# Nanobody mutations at the interface with a (2Fe-2S) ferredoxin

The target was a (2Fe-2S) ferredoxin from Gammaproteobacteria.

Target sequence: MPKPVRHVLVCSQNRPLNHPRGACAHHGAAAVAQKFSEVFQARNLWATYLLTQTACIGPCNLGPNIIVYPEGVMYNSVKPEDVEEIIDSHLIGGTPVERLLAPASVW

Starting nanobody, numbered sequentially along the chain: QVQLVESGGGLVQAGGSLRLSCAASGRTISDYTMAWFRQAPGKEREFVAAVNRYGHPLYADSVKGRFTISRDNAKNTVFLQMNSLKPEDTAVYYCAAALTPLRYGRESSYDYWGQGTQVTVSS

Every structure and every effect on binding described here was predicted by computer, and none was measured.

## The CDR2 and CDR3 contacts

The first variant combined N52H, R53Y and R103V. In the binder's CDR2, Asn52 had hydrogen-bonded to target Ser89, and Arg53 had formed salt bridges with target Glu84 and Asp88. In CDR3, Arg103 had rested on target Thr48. The variant ranked far lower than the starting design, which remained the incumbent. It could not be placed reliably on the target, and the loss could not be assigned to one mutation.

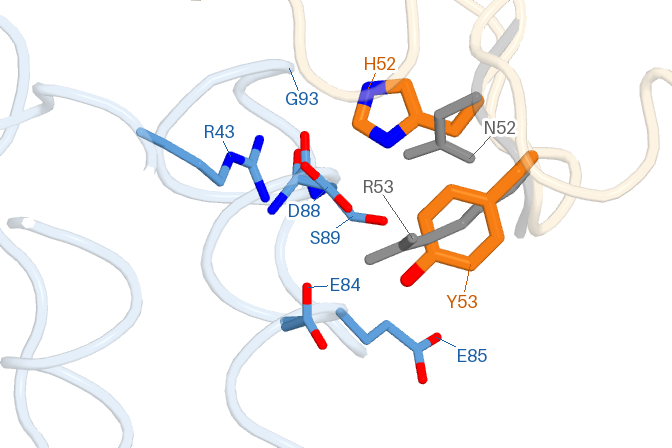
R53Y and N52H overlaid on the incumbent's pose, with old side chains in gray, new ones in orange, and target residues, including Glu84, Asp88 and Ser89, in blue. These views use one predicted model apiece and draw its polar contacts as dashes; the text follows the consensus of the predictions, so the two can differ.

R53P alone replaced the arginine that paired with target Glu84 and Asp88 while lying near the like charge of target Arg43. The predicted effect was strongly negative, and the binding pose became uncertain. Losing the salt bridges probably outweighed any relief from repulsion, and proline may also have distorted the loop.

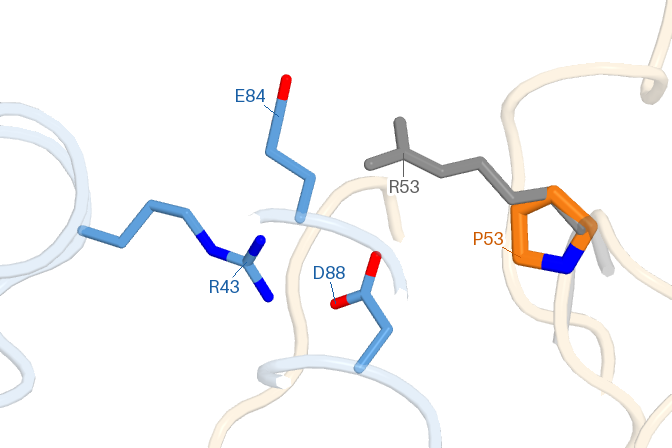
R53P overlaid on the incumbent's pose, beside target Arg43, Glu84 and Asp88.

Y104H changed the CDR3 tyrosine that hydrogen-bonded to the backbone of target Asp88 and lay against target Ile92 and Gly93. It was computed to be highly unfavorable, with no dependable pose. The smaller, more polar histidine may have been unable both to reach that backbone and to cover the nonpolar patch.

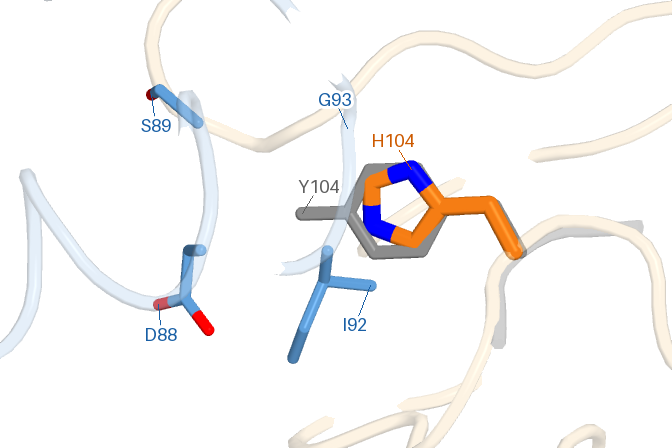
Y104H with target Asp88, Ser89, Ile92 and Gly93.

N52Y, P101Q and L102A came together. Binder Asn52 had bonded to target Ser89, Pro101 had grazed target Arg43 and Ile92, and Leu102 had contacted target Leu45 while its backbone bonded to target Tyr49. The set was predicted to diminish binding sharply and left the complex poorly defined. Crowding at position 52 or lost hydrophobic contact at 102 could each have contributed.

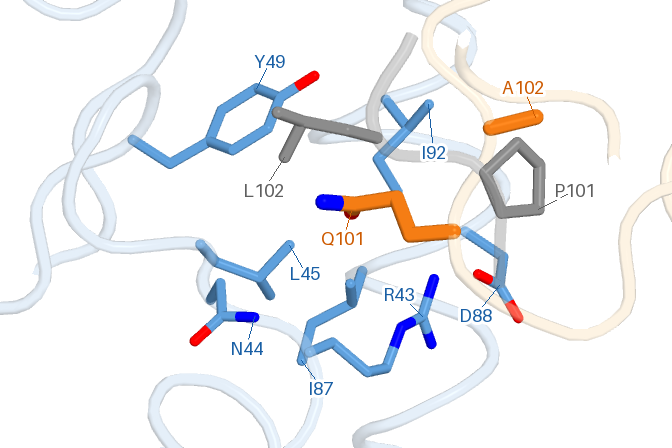
P101Q and L102A on the incumbent's pose, near target Arg43, Leu45, Tyr49 and Ile92.

The next variant carried N52S, Y54K and Y104K. Besides the Asn52 bond to target Ser89, it involved two tyrosines on the target's helix: Tyr54 lay along target Glu84, Glu85 and Asp88, and Tyr104 against target Ile92 and Gly93. It ranked far lower and had no reliable pose. Lysines might seem suited to an acidic helix, but their charge apparently did not make up for what was removed.

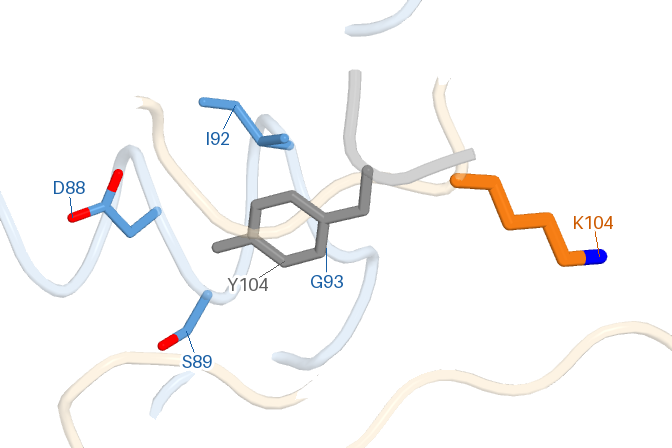
Y104K on the incumbent's pose, with target Asp88, Ser89, Ile92 and Gly93.

T100V, L102I and R103L altered CDR3 side chains that leaned on target Arg43, Leu45 and Thr48, respectively. The predicted effect was negative. The modelled complex was too uncertain for its contacts to show why, or which mutation mattered.

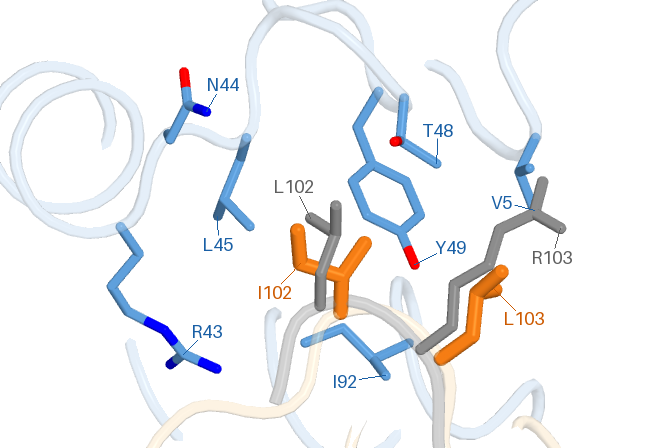
L102I and R103L among target residues including Leu45, Thr48 and Tyr49.

N52S, now on its own, shortened the binder's hydrogen-bond partner for target Ser89. Even this modest change was computed to be very unfavorable, and no trustworthy pose emerged. Serine can also form hydrogen bonds, so the site probably depended on the reach and geometry of the asparagine amide.

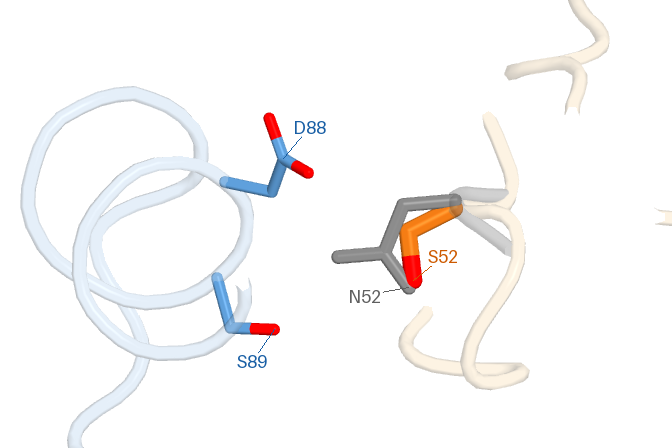
N52S overlaid on the incumbent's pose, next to target Asp88 and Ser89.

## The CDR2 edge near target Gly93

L58S replaced a CDR2 leucine that only brushed target Gly93. The variant ranked higher and became the incumbent. Ser58 formed a hydrogen bond to the backbone of target Gly93. Glycine leaves its backbone accessible, which likely suited a small hydroxyl better than a hydrophobic side chain with little to bury against.

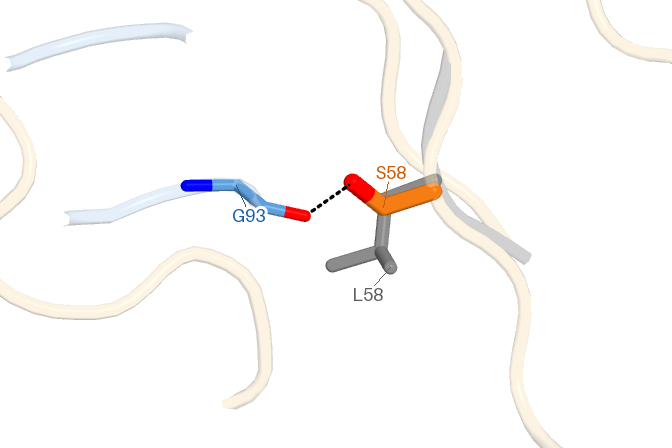
L58S beside target Gly93.

## The loops facing target Arg43, Thr48 and the acidic helix

With Ser58 carried forward, T100I changed the threonine resting on target Arg43. It was predicted to diminish binding. Ile100 still touched the same arginine, so the contacts did not explain the drop, though a purely nonpolar group may have been a poor match for these charged surroundings.

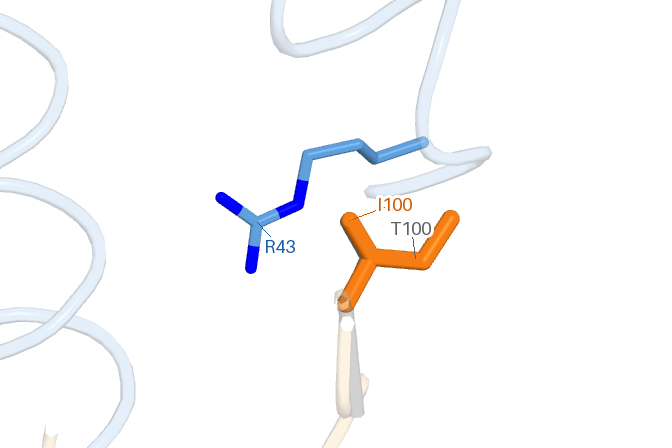
T100I beside target Arg43.

R103Y put an aromatic ring where the incumbent's arginine contacted target Val5 and Thr48. The mutation was computed to be unfavorable. Tyr103 kept the contact with target Thr48 but lost Val5, perhaps because a rigid ring adapted less well to this surface.

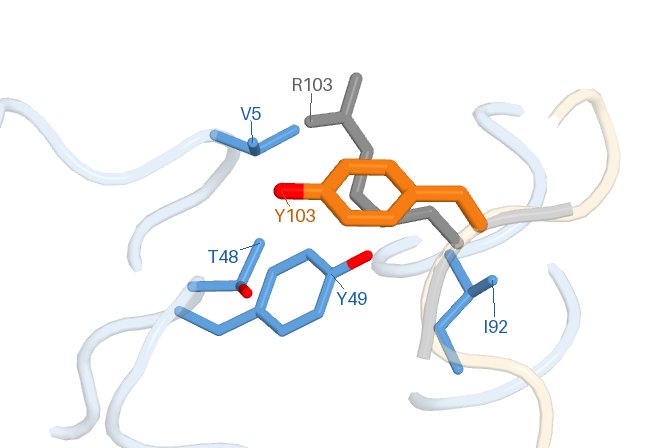
R103Y with target Val5, Thr48, Tyr49 and Ile92.

N52H, this time alone, exchanged the amide bonded to target Ser89 for an imidazole. The variant ranked far lower and could not be positioned with confidence. Since both a smaller and a larger polar residue had fared badly, a close fit to asparagine seemed the likeliest explanation.

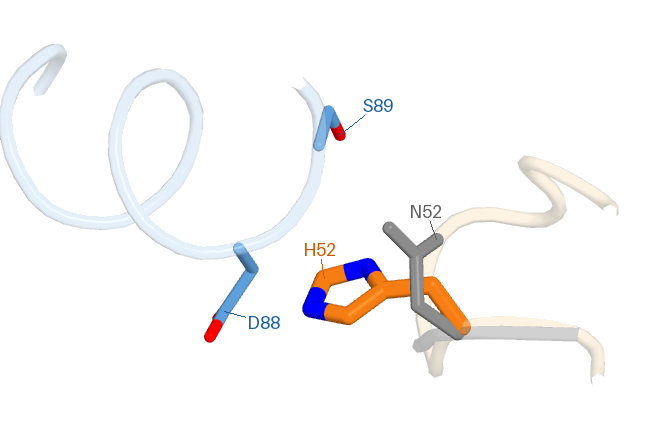
N52H on the incumbent's pose, near target Asp88 and Ser89.

S58L, T100R and S109A were made together. Binder Ser58 had bonded to the backbone of target Gly93, Thr100 had touched target Arg43, and Ser109 had no consistent partner. The predicted effect was strongly negative, with no settled pose. Undoing the favorable Ser58 probably cost something, but the roles of the other two mutations could not be separated.

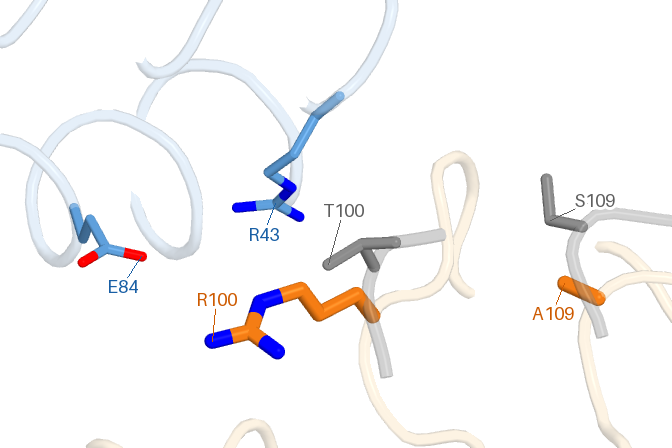
T100R and S109A, shown with target Arg43 and Glu84.

R53V placed a short nonpolar side chain where arginine bridged to target Glu84 and Asp88. It was predicted to diminish binding greatly, and the pose was unreliable. Valine lacks proline's backbone restrictions, so the result pointed to the lost salt bridges as a common cause.

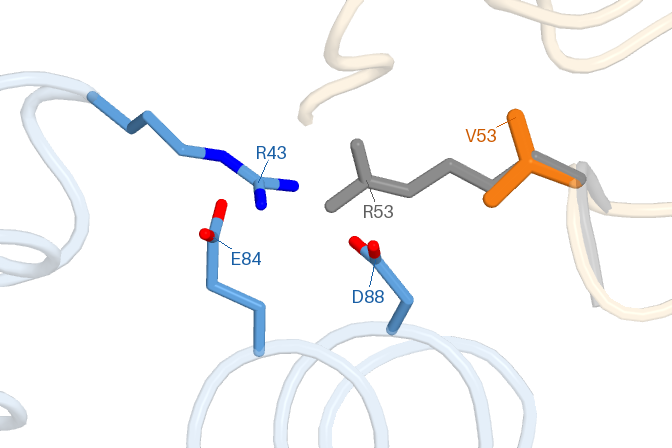
R53V overlaid on the incumbent's pose, with target Arg43, Glu84 and Asp88.

P101E introduced an acid at the CDR3 proline that lightly touched target Arg43 and Ile92. The variant ranked far lower, and no clear pose was found despite the chance of pairing with that arginine. Such light contacts hardly explained the loss, and proline may instead have been holding the loop in shape.

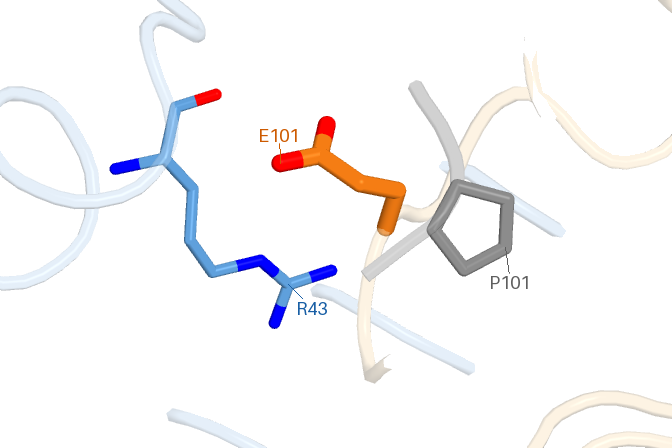
P101E on the incumbent's pose, beside target Arg43.

R53N substituted a neutral amide for the arginine paired with target Glu84 and Asp88. It was computed to be highly unfavorable, again without a dependable pose. Polarity alone seemed insufficient, and all the replacements at this position were consistent with a need for a long, positively charged side chain.

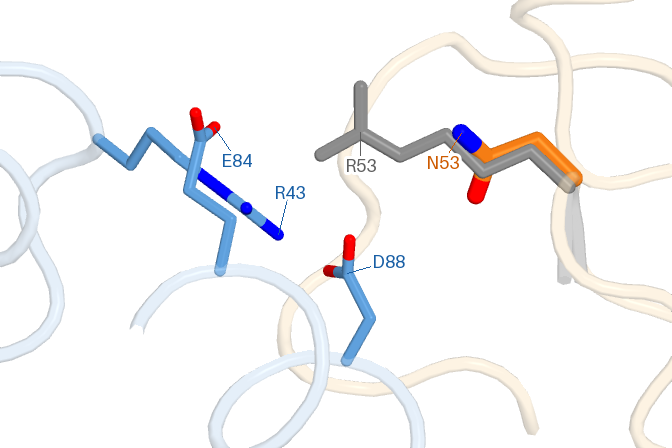
R53N on the incumbent's pose, near target Arg43, Glu84 and Asp88.

R103S shortened the binder side chain that lay against target Val5 and Thr48. The predicted effect was negative. Ser103 lost both contacts and only skimmed target Ile92, suggesting that it was too small to cover this patch.

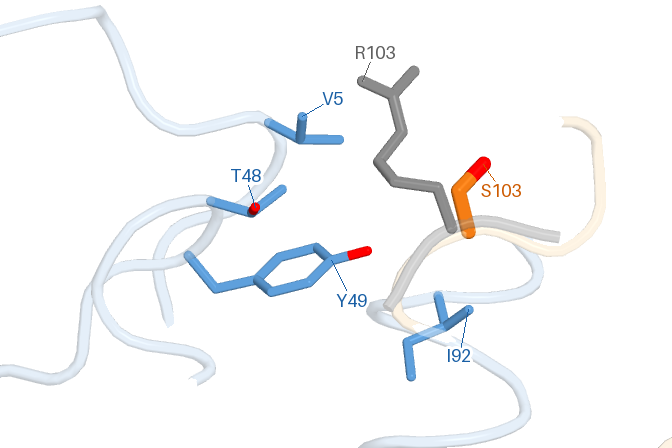
R103S with target Val5, Thr48, Tyr49 and Ile92.

## The contacts around target Ser89, Leu45 and Arg43

H56S, L102I and R103L spanned both binder loops. His56 had touched and hydrogen-bonded to target Ser89. Leu102 had contacted target Leu45, Thr48 and Tyr49, and Arg103 had lain on target Val5 and Thr48. The combination was predicted to boost binding and became the incumbent.

Ser56 stayed against target Ser89 without the hydrogen bond, Ile102 kept target Leu45 and its own backbone bond to target Tyr49, and Leu103 kept target Thr48. Two new hydrogen bonds arose from the binder's backbone, from Pro57 to target Thr95 and from Pro101 to target Arg43, so the loops may have settled more closely. L102I and R103L had earlier ranked lower alongside T100V and without Ser58. Their value may therefore have depended on context, and no single mutation could be credited.

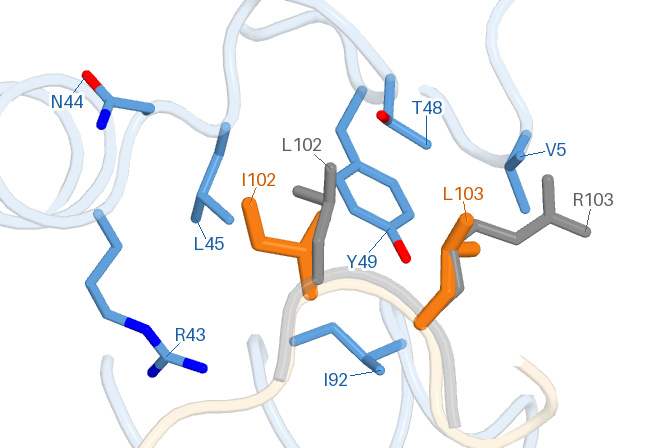
L102I and R103L with target residues including Arg43, Leu45, Thr48 and Tyr49.

On that background, T100K replaced the threonine lying against target Arg43. The variant ranked higher and took over as the incumbent. Lys100 preserved that contact and added a salt bridge to target Glu84, while binder Ser58 now also nestled against target Gly93. Lysine's length probably carried its charge past the arginine to the acid, an interaction unavailable to valine or isoleucine. Arginine might have done likewise, but it had been tried only together with other mutations.

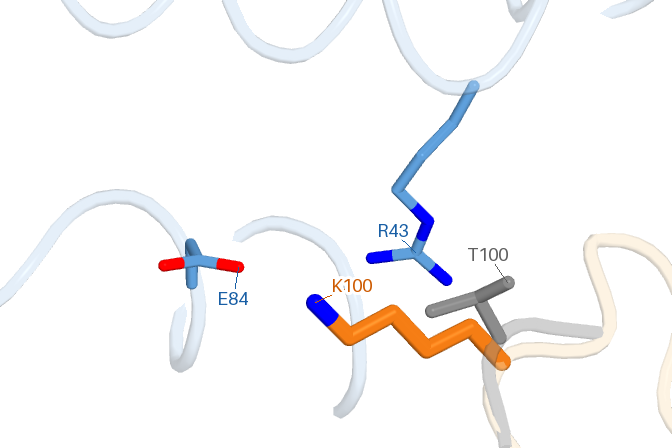
T100K with target Arg43 and Glu84.

N52E, S56F and I102L changed the two binder residues contacting target Ser89, along with the isoleucine on target Leu45. The set was computed to be very unfavorable and gave no reliable pose. Leucine had been tolerated at 102 before, so suspicion fell on CDR2, where Glu52 would bring negative charge to an acidic helix and Phe56 would add bulk.

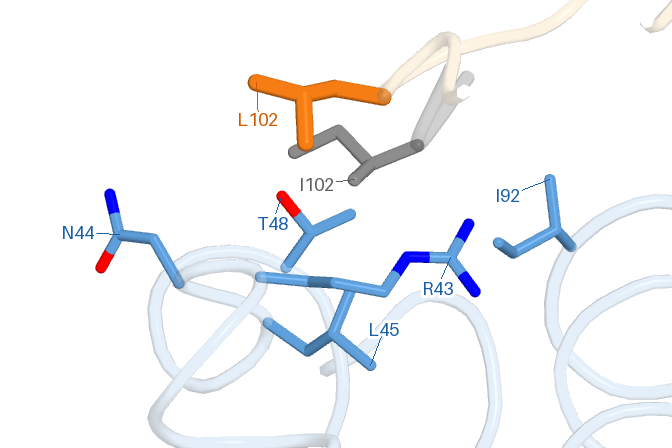
I102L on the incumbent's pose, near target Leu45, Thr48 and Ile92.

## The whole interface

The best design carried H56S, L58S, T100K, L102I and R103L. It ranked far higher than the starting nanobody, and its interface was predicted with confidence.

Final sequence: QVQLVESGGGLVQAGGSLRLSCAASGRTISDYTMAWFRQAPGKEREFVAAVNRYGSPSYADSVKGRFTISRDNAKNTVFLQMNSLKPEDTAVYYCAAALKPILYGRESSYDYWGQGTQVTVSS

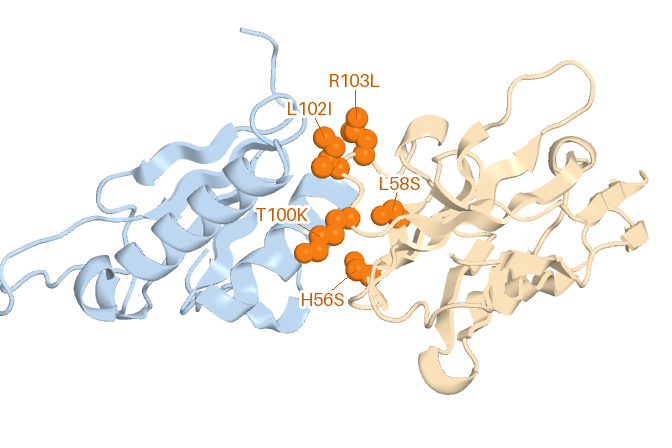
The final complex, with the target in pale blue, the binder in pale orange and the side chains that differ from the start as orange spheres.

Along the target's acidic helix, the predictions favored long, positively charged binder side chains: Arg53 for target Glu84 and Asp88, and Lys100 for target Glu84. They also favored Asn52 as the partner of target Ser89, Tyr104 across target Asp88, Ile92 and Gly93, and a small hydroxyl at position 58 for the backbone of target Gly93. Binder Tyr54 and Ser56 lined the same helix, although neither was tested alone.

Against the target loop bearing Leu45, Thr48 and Tyr49, the preferred CDR3 kept Pro101 and had aliphatic side chains at 102 and 103, with the caveat that Ile102 and Leu103 arrived as part of a group. The predictions argued against replacing binder Asn52, Arg53, Pro101 or Tyr104, even with chemically related residues where these were tried. Less severely, they disfavored isoleucine at 100 and either serine or tyrosine at 103.